# A nanobody against a galectin: the interface residue by residue

## The target and its site

The target is a galectin from a laurasiatherian mammal, one of a family of carbohydrate-binding proteins.

Target sequence: MLSAWGRPTCVSRPRPWFPRTPDSPPLNLQNVPHKMSLPEGIRVGTVMRIRGVVPEKAGRFYVNLLCGEGPGGEAALHFNPRLDESTVVFNSLEQGTWGREERGSGIPFQHGQPFDVLLIATEEGFKAVVGDSEYHHFRYRIPPARVRLLEVGGDLQLQSVKIF

The binder is a 118-residue nanobody, numbered sequentially like the target and not by an antibody scheme.

Starting design: EVQLVESGGGLVQPGGSLRLSCTASGMDLSDSRTGWYRQAPGNQRELAATILRTSFTHYADSVKGRFTISRDKNTVYLQMNSLKPEDTAVYYCHLNDLSSFDDDDTYWGQGTQVTVSS

Predicted complex (target, then binder):
Amino acid sequence: MLSAWGRPTCVSRPRPWFPRTPDSPPLNLQNVPHKMSLPEGIRVGTVMRIRGVVPEKAGRFYVNLLCGEGPGGEAALHFNPRLDESTVVFNSLEQGTWGREERGSGIPFQHGQPFDVLLIATEEGFKAVVGDSEYHHFRYRIPPARVRLLEVGGDLQLQSVKIF
Amino acid sequence: EVQLVESGGGLVQPGGSLRLSCTASGMDLSDSRTGWYRQAPGNQRELAATILRTSFTHYADSVKGRFTISRDKNTVYLQMNSLKPEDTAVYYCHLNDLSSFDDDDTYWGQGTQVTVSS
Repeated sequence: MLSAWGRPTCVSRPRPWFPRTPDSPPLNLQNVPHKMSLPEGIRVGTVMRIRGVVPEKAGRFYVNLLCGEGPGGEAALHFNPRLDESTVVFNSLEQGTWGREERGSGIPFQHGQPFDVLLIATEEGFKAVVGDSEYHHFRYRIPPARVRLLEVGGDLQLQSVKIF
Repeated sequence: EVQLVESGGGLVQPGGSLRLSCTASGMDLSDSRTGWYRQAPGNQRELAATILRTSFTHYADSVKGRFTISRDKNTVYLQMNSLKPEDTAVYYCHLNDLSSFDDDDTYWGQGTQVTVSS
């Protein structure tokens, strides 16, 4: 019986766009910084998809996976494309202190162009896929189950944040 | 309308094999996460296996090494080897449309029964 799949607890995601056919473009942009609650944290297999456009004069933007808000908060991941440095910086924030920076090879973002990022929680870390290409794998420093908030901000025009 | 049509369930002896198929119609699977959940009597539905697009797979610990998920253009498969009585369940095909910008992005099959008799 499929009644079990019919659990009515489908959680609302970021504010809905109009339903559309595959060849309709998105109709609106999200305000930034954009915050999304993750009350059950992140489990292996969780996929976070962030889509938007890099402005013509963008310096940097970020996606933060935060264990909470407020002073002394920790970030399991700081994902930080830096157009001004032609790289993407990955880091953690642990007990108020930035950890060791990891940098990917090259910059898979371009001024004025759309982007499509997947952050995938694997067994060993967060895998960043930009477009169709794996870019970097950031091994866990803080358990992903402790994450409670996704935040996107900086120099971007945000179209959507979806979590699967 | 997106529809998921499952096949391949049935009765099998312990140690046997089955191959489940789920054919999607009404959408392209190229930008999707597809997979199989299962529900045994009296239990909550649990993930068995998923594949993200064509290459990122994840398995429940209880099936690792015995089950293999794969897909082609519009069909997702679950090869189930070394089946145990504990694998007895209704298996549901599951699809997330990653391309969707709204909340209407999840689809389920009707379920197919797998019974492993001891």

The site lies mainly on β-strands of the target. It combines a hydrophobic patch (Val47, Ile120 and Phe164) with basic residues (Arg49, Arg51 and Lys162), bordered by the acidic Glu123 and Asp132. Binding was never measured, and every structure and effect described here is a computed prediction.

## Contacts around the target's Ile120, Arg49 and Arg51

The first step makes three changes to the binder: Phe56Tyr in CDR2, and Leu98Met and Ser100Ala in CDR3. Phe56 rests against the target's Ile120 and Lys127, Leu98 lies on Phe164 with a backbone hydrogen bond to Arg49, and the Ser100 backbone bonds to Arg51. With these changes applied, predicted binding is enhanced, and this becomes the best design so far. The new residues keep those contacts, and Ala100 adds a backbone bond to the target's Lys162. That bond may help, but the credit cannot be divided among the changes.

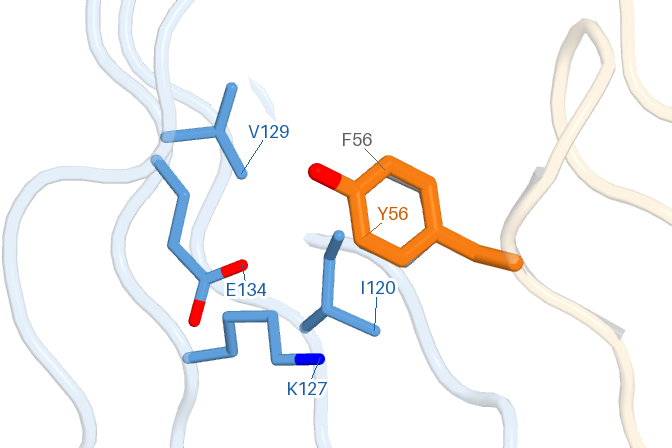
Phe56Tyr beside Ile120, Lys127, Val129 and Glu134, with the old side chain gray, the new one orange and target residues blue. In every panel, a dashed line is a polar contact in that particular model; the text counts only contacts that most of the models share.

Next comes Asp31Thr in CDR1, where the aspartate forms a salt bridge with the target's Arg49. The variant is expected to bind far more weakly than the best design so far and is dropped. No reliable binding arrangement emerges. Threonine is neutral, so the lost charge pair is the likely cause.

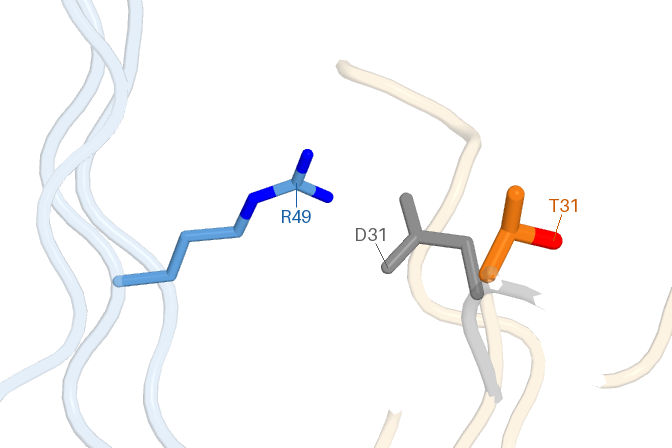
Asp31Thr with the target's Arg49.

Ala100Glu replaces the CDR3 residue whose backbone bonds to the target's Arg51 and Lys162. The predicted effect on affinity is strongly detrimental, and Ala100 stays. The glutamate only grazes Arg51, and neighbouring Ser99 loses its own backbone bond to that residue. New contacts from binder Arg53 to target Asp116 and from Tyr56 to Val129 do not compensate. Despite the positive charges nearby, this position probably needs a small side chain that lets the backbone approach.

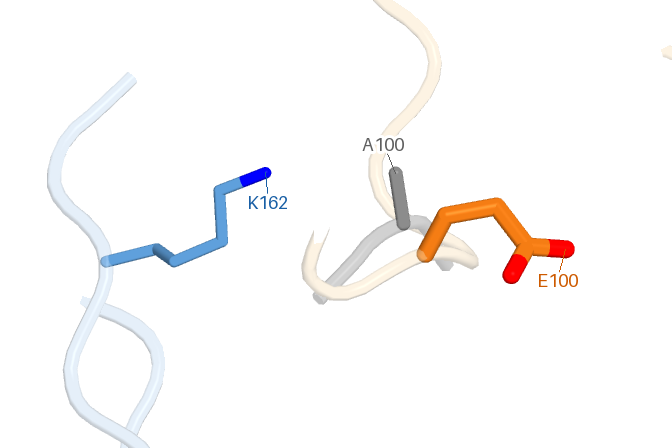
Ala100Glu with the target's Lys162.

## CDR2 and the aromatic residue of CDR3

Arg53Leu alters a CDR2 residue in mixed surroundings: the arginine pairs with the target's Asp132 but also sits near the like-charged Arg49. The change weakens modelled binding and is discarded. Leucine finds no lasting partner, and the nanobody repositions. The salt bridge seems to be worth more than the repulsion costs.

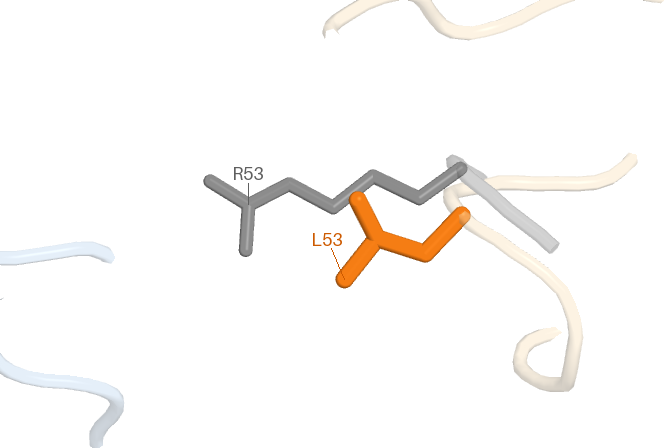
Arg53Leu, with the old binder laid onto the new pose and no target residue near enough to draw.

Arg53Trp puts a large aromatic ring in place of the same partner of Asp132. Given this change, predicted binding drops, so Arg53 remains. Tryptophan contacts the target's Arg7 and Leu118, but the binder moves and its Leu52 leaves Val47 and Ile120. As with leucine, nonpolar surface appears to be a poor substitute for the charge pair.

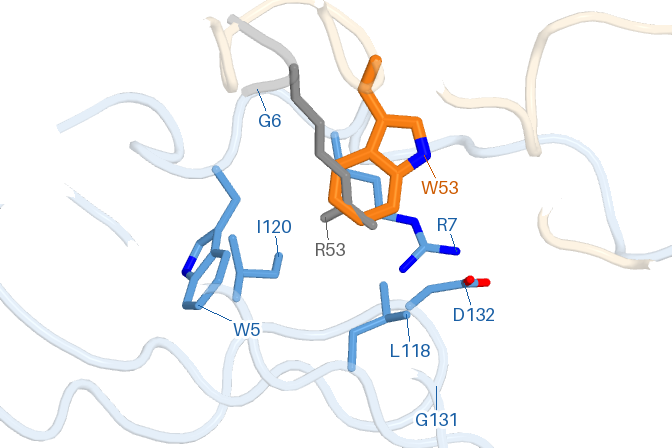
Arg53Trp among target residues including Arg7, Leu118, Ile120 and Asp132.

In CDR3, Phe101Asp exchanges a ring lying against the target's Arg51 and Ser160 for a carboxylate. The predicted outcome is a loss of affinity, and the change is not kept. Asp101 forms a salt bridge with Arg51, yet binder Ser99 and Ala100 both lose their backbone bonds to it. The ring may hold the loop and the arginine in a geometry that suits those bonds.

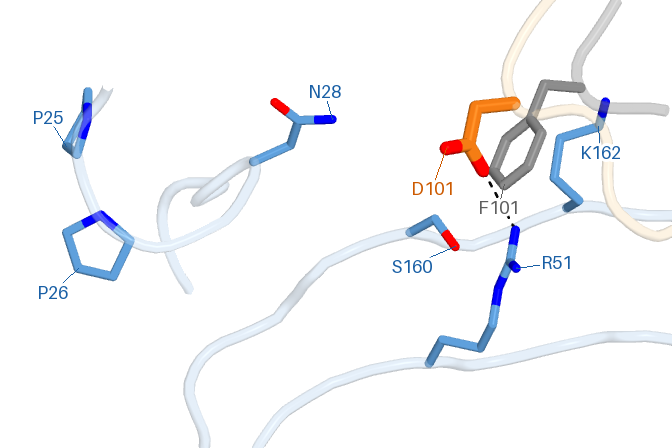
Phe101Asp near the target's Pro25, Pro26, Arg51, Ser160 and Lys162.

His58Asn concerns a CDR2 residue that leans on the target's Val44. With it applied, binding is predicted to strengthen, giving a new best design so far. The nanobody adjusts its position, and Asn58 hydrogen-bonds to the Val44 backbone while touching both Val44 and Gly45. A compact amide plausibly suits this exposed stretch of main chain better than an imidazole ring.

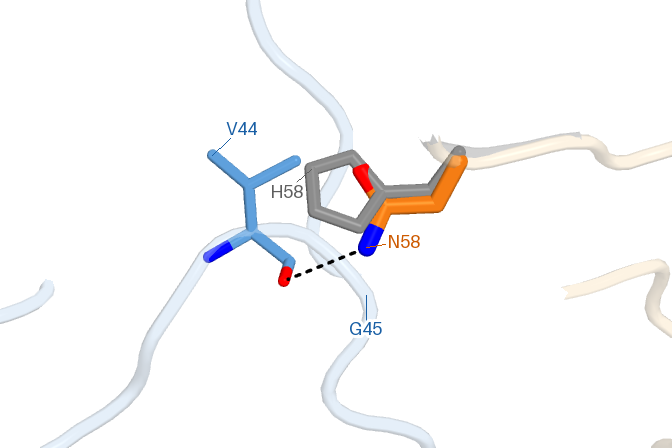
His58Asn with the target's Val44 and Gly45, the old binder laid onto the new pose.

## CDR1 and the neighbouring loops

The next step combines Ser32Ala in CDR1 with Ser99Asn and Phe101Asp in CDR3. Ser32 has no regular target partner, the Ser99 backbone bonds to Arg51, and Phe101 contacts Pro26, Arg51 and Ser160. This variant is expected to bind much more weakly than the best design so far and is set aside. In an altered orientation, Ala32 remains unengaged, Asn99 bonds to the target's Arg49 and Arg51, and Asp101 only brushes Thr9 and Pro19. Binder Arg53 reaches the Gly131 backbone, but Leu52 loses Ile120 and Ala100 loses its bond to Arg51. Phe101Asp, already unfavorable alone, probably contributes.

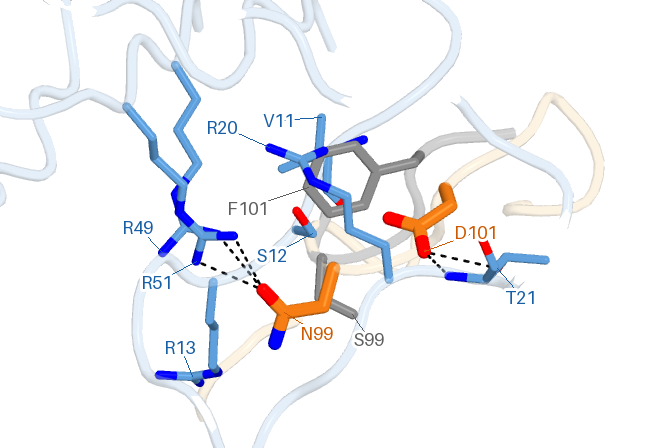
Phe101Asp and Ser99Asn near target residues including Arg49 and Arg51, the old binder laid onto the new pose.

Asp28Pro and Leu29Ile in CDR1 are then made together with Leu52Met in CDR2. Of the old residues, only Leu52 consistently meets the target, at Val47 and Ile120. The computed effect on affinity is severely detrimental, and none of the changes is retained. The complex can no longer be modelled with confidence. Proline might distort CDR1, or methionine might fit the hydrophobic patch poorly, but this step cannot tell these apart.

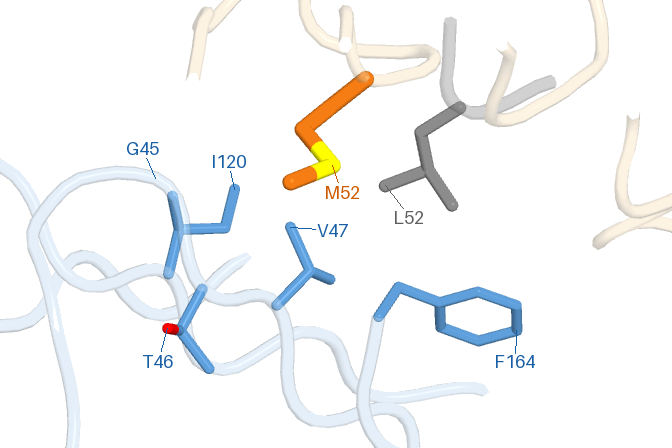
Leu52Met with the target's Gly45, Thr46, Val47, Ile120 and Phe164.

Asp31Arg reverses the charge of the residue paired with the target's Arg49. It greatly weakens predicted binding and is rejected. Arg31 makes no persistent contact, and the nanobody moves so that its Arg53 leaves the vicinity of Arg49 and bonds to the Asp132 backbone. As with threonine, the likely problem is that Arg49 has lost its acidic partner.

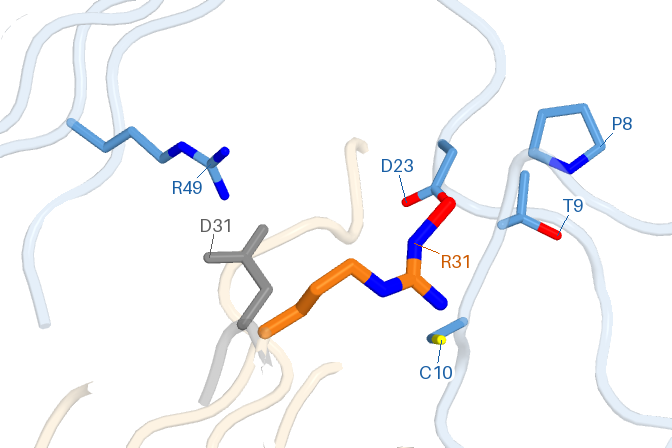
Asp31Arg with target residues including Asp23 and Arg49.

Asp102Asn neutralizes a CDR3 residue that bonds through its backbone to the target's Lys162. Given this change, modelled binding rises, and the variant becomes the best design so far. The binder settles differently, with Asn102 keeping that bond and gaining a backbone bond to the target's Asp23. Removing a negative charge may let the loop approach this acidic residue.

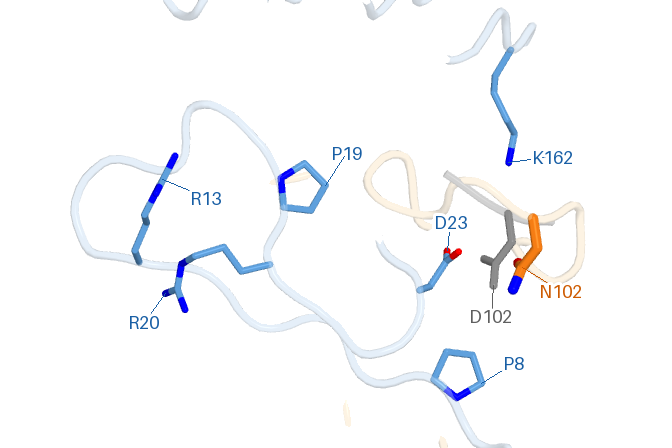
Asp102Asn with target residues including Arg20, Asp23 and Lys162.

Arg33Lys, Arg53Met and Asp97His alter one residue in each CDR. Arg33 lies against the target's Phe164 and bonds to the backbones of Gly45 and Phe164, Arg53 pairs with Asp132, and Asp97 is at the fringe of Phe164. The prediction is a large loss of affinity, so the set is abandoned. No dependable complex results. Losing Arg53 probably matters, as it did before, and lysine may not reproduce the bonds of Arg33, though none of these changes is tested alone.

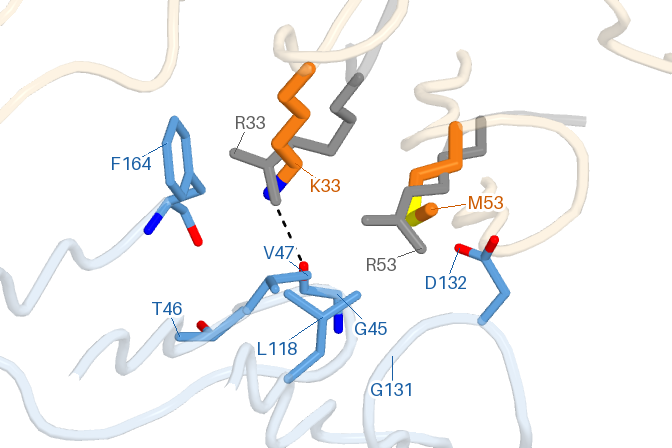
Arg53Met and Arg33Lys near target residues including Gly45, Asp132 and Phe164.

Asp31Arg is now applied to the design carrying Asn102, in which Asp31 still pairs with the target's Arg49. Predicted binding is sharply reduced, and Asp31 stays. This time Arg31 forms a salt bridge with the target's Asp132, while binder Arg53 again moves away from Arg49. The new pair apparently cannot replace the original one.

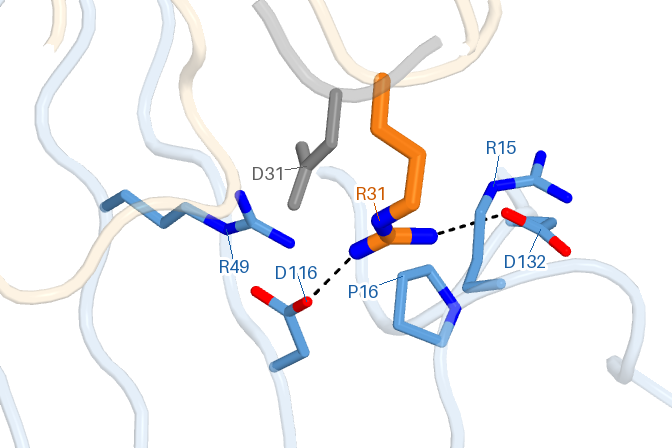
Asp31Arg with target residues including Arg49, Asp116 and Asp132.

## CDR3 and the target's basic residues

Ser99Asn is next made by itself, at the CDR3 serine whose backbone bonds to the target's Arg51. The variant is expected to bind more weakly than the best design so far and is not adopted. Asn99 keeps the backbone bond and adds a side-chain bond to Arg51, while the nanobody shifts. The contacts alone do not explain the loss.

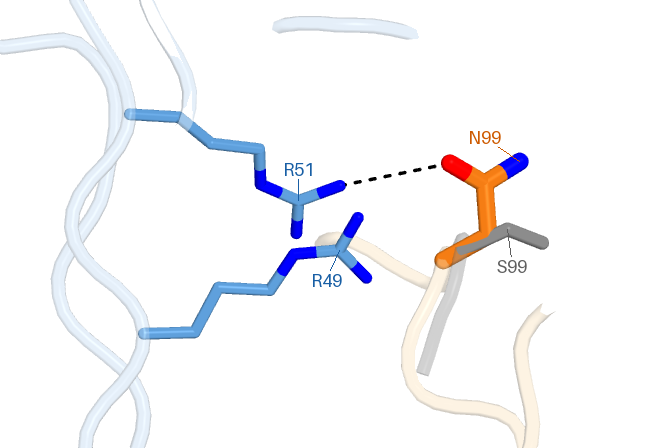
Ser99Asn with the target's Arg49 and Arg51, the old binder laid onto the new pose.

Ser99Asp places a negative charge on the same backbone partner of Arg51. Its predicted effect on affinity is detrimental, so serine remains. Asp99 preserves the backbone bond and gains a salt bridge with Arg51. Since both replacements add an interaction yet fare worse, the small size of serine may be what counts.

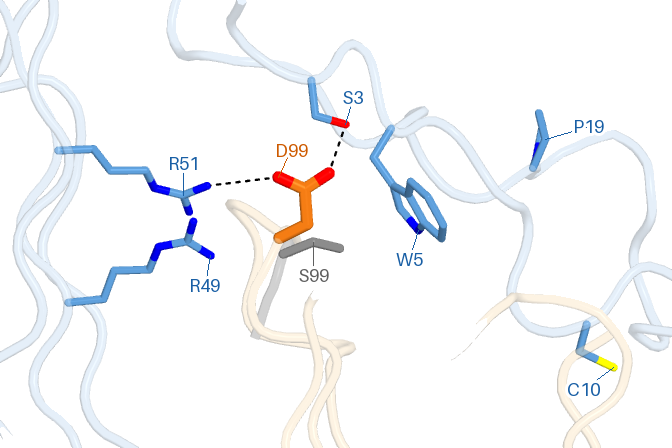
Ser99Asp with target residues including Arg49 and Arg51.

Asp31Arg, Arg33Ile and Arg53Leu together replace the binder's links to the target's Arg49, to Gly45 and Phe164, and to Asp132, respectively. The combination greatly weakens computed binding and is dropped. Arg31 scarcely reaches Asp132, Ile33 touches Phe164 without the hydrogen bonds, and Leu53 has no stable partner. In the displaced binder, Asn58 no longer rests on Val44, and Ala100 and Asn102 lose their bonds to Lys162. Asp31Arg and Arg53Leu are each unfavorable alone, so the share due to Arg33Ile is unknown.

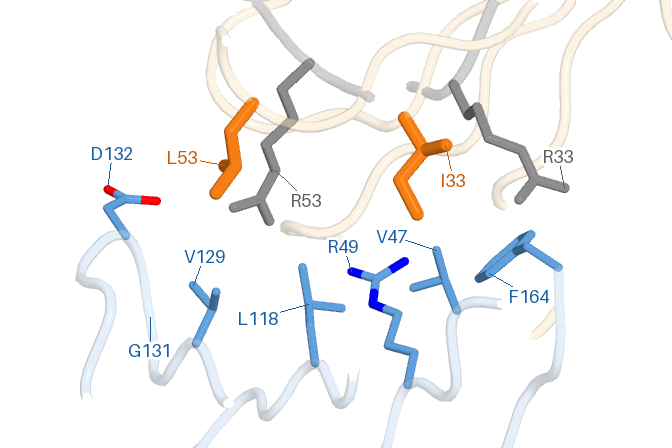
Arg33Ile and Arg53Leu near target residues including Val47, Arg49, Asp132 and Phe164.

Asp103Pro changes a CDR3 residue that only skims the target's Lys162. Given this change, predicted binding drops steeply, and Asp103 is kept. Pro103 makes marginal contact with Phe164 as the nanobody reorients. Binder Ser99 loses its bond to Arg51, Asn96 leaves Phe164, and Tyr56 loses a hydrogen bond to Glu134 that is present in the best design so far. Gains from Arg53 to the Gly131 backbone and from Tyr56 to Val129 do not offset this. Proline probably constrains the loop in an unsuitable shape.

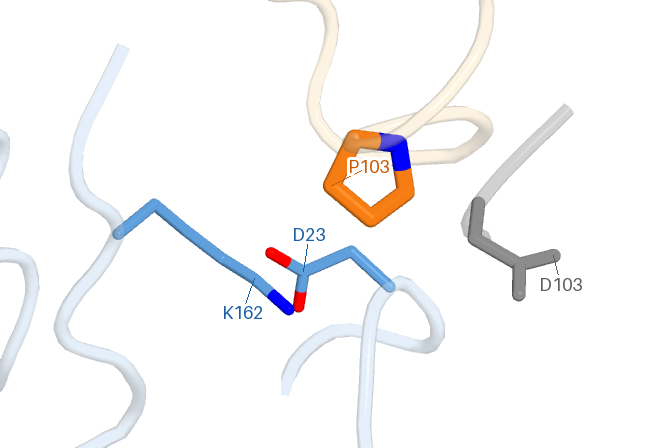
Asp103Pro with the target's Asp23 and Lys162, the old binder laid onto the new pose.

## The assembled interface

The best design overall carries Phe56Tyr, His58Asn, Leu98Met, Ser100Ala and Asp102Asn. It is predicted to bind far better than the starting design, with a confidently modelled interface.

Final design: EVQLVESGGGLVQPGGSLRLSCTASGMDLSDSRTGWYRQAPGNQRELAATILRTSYTNYADSVKGRFTISRDKNTVYLQMNSLKPEDTAVYYCHLNDMSAFNDDDTYWGQGTQVTVSS

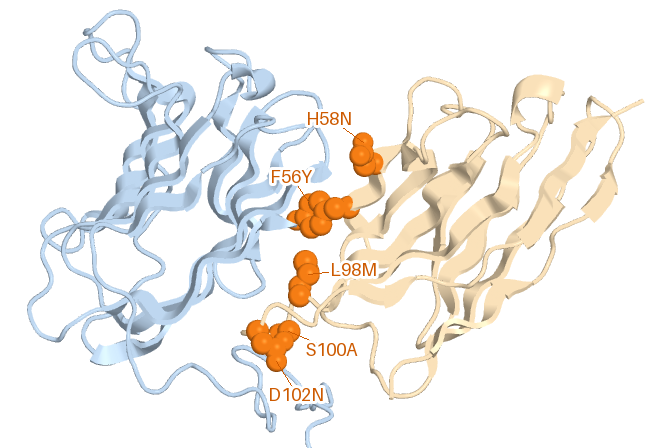
The final complex, with the target pale blue, the binder pale orange and the side chains that differ from the start as orange spheres.

## What the target wants from a binder

The predictions favor an acidic Asp31 opposite the target's Arg49 and a basic Arg53 opposite its Asp132. In CDR2, they favor an amide at position 58 for the Val44 backbone. Binder Leu52 and Tyr56 cover the patch around Ile120, while Arg33, Asn96 and Met98 surround Phe164, although their individual worth is untested. The same holds for the salt bridges from binder Lys64 to Glu123 and from Asp105 to Lys162.

CDR3 holds the target's Arg49, Arg51 and Lys162 largely through its backbone. Here the models prefer small residues at 99 and 100, an aromatic ring at 101 against Arg51 and the Asp23–Pro26 loop, and neutral asparagine at 102. They disfavor removing the charges at 31 and 53, placing proline at 103, and adding acids at 99 to 101, even where these form a salt bridge with Arg51.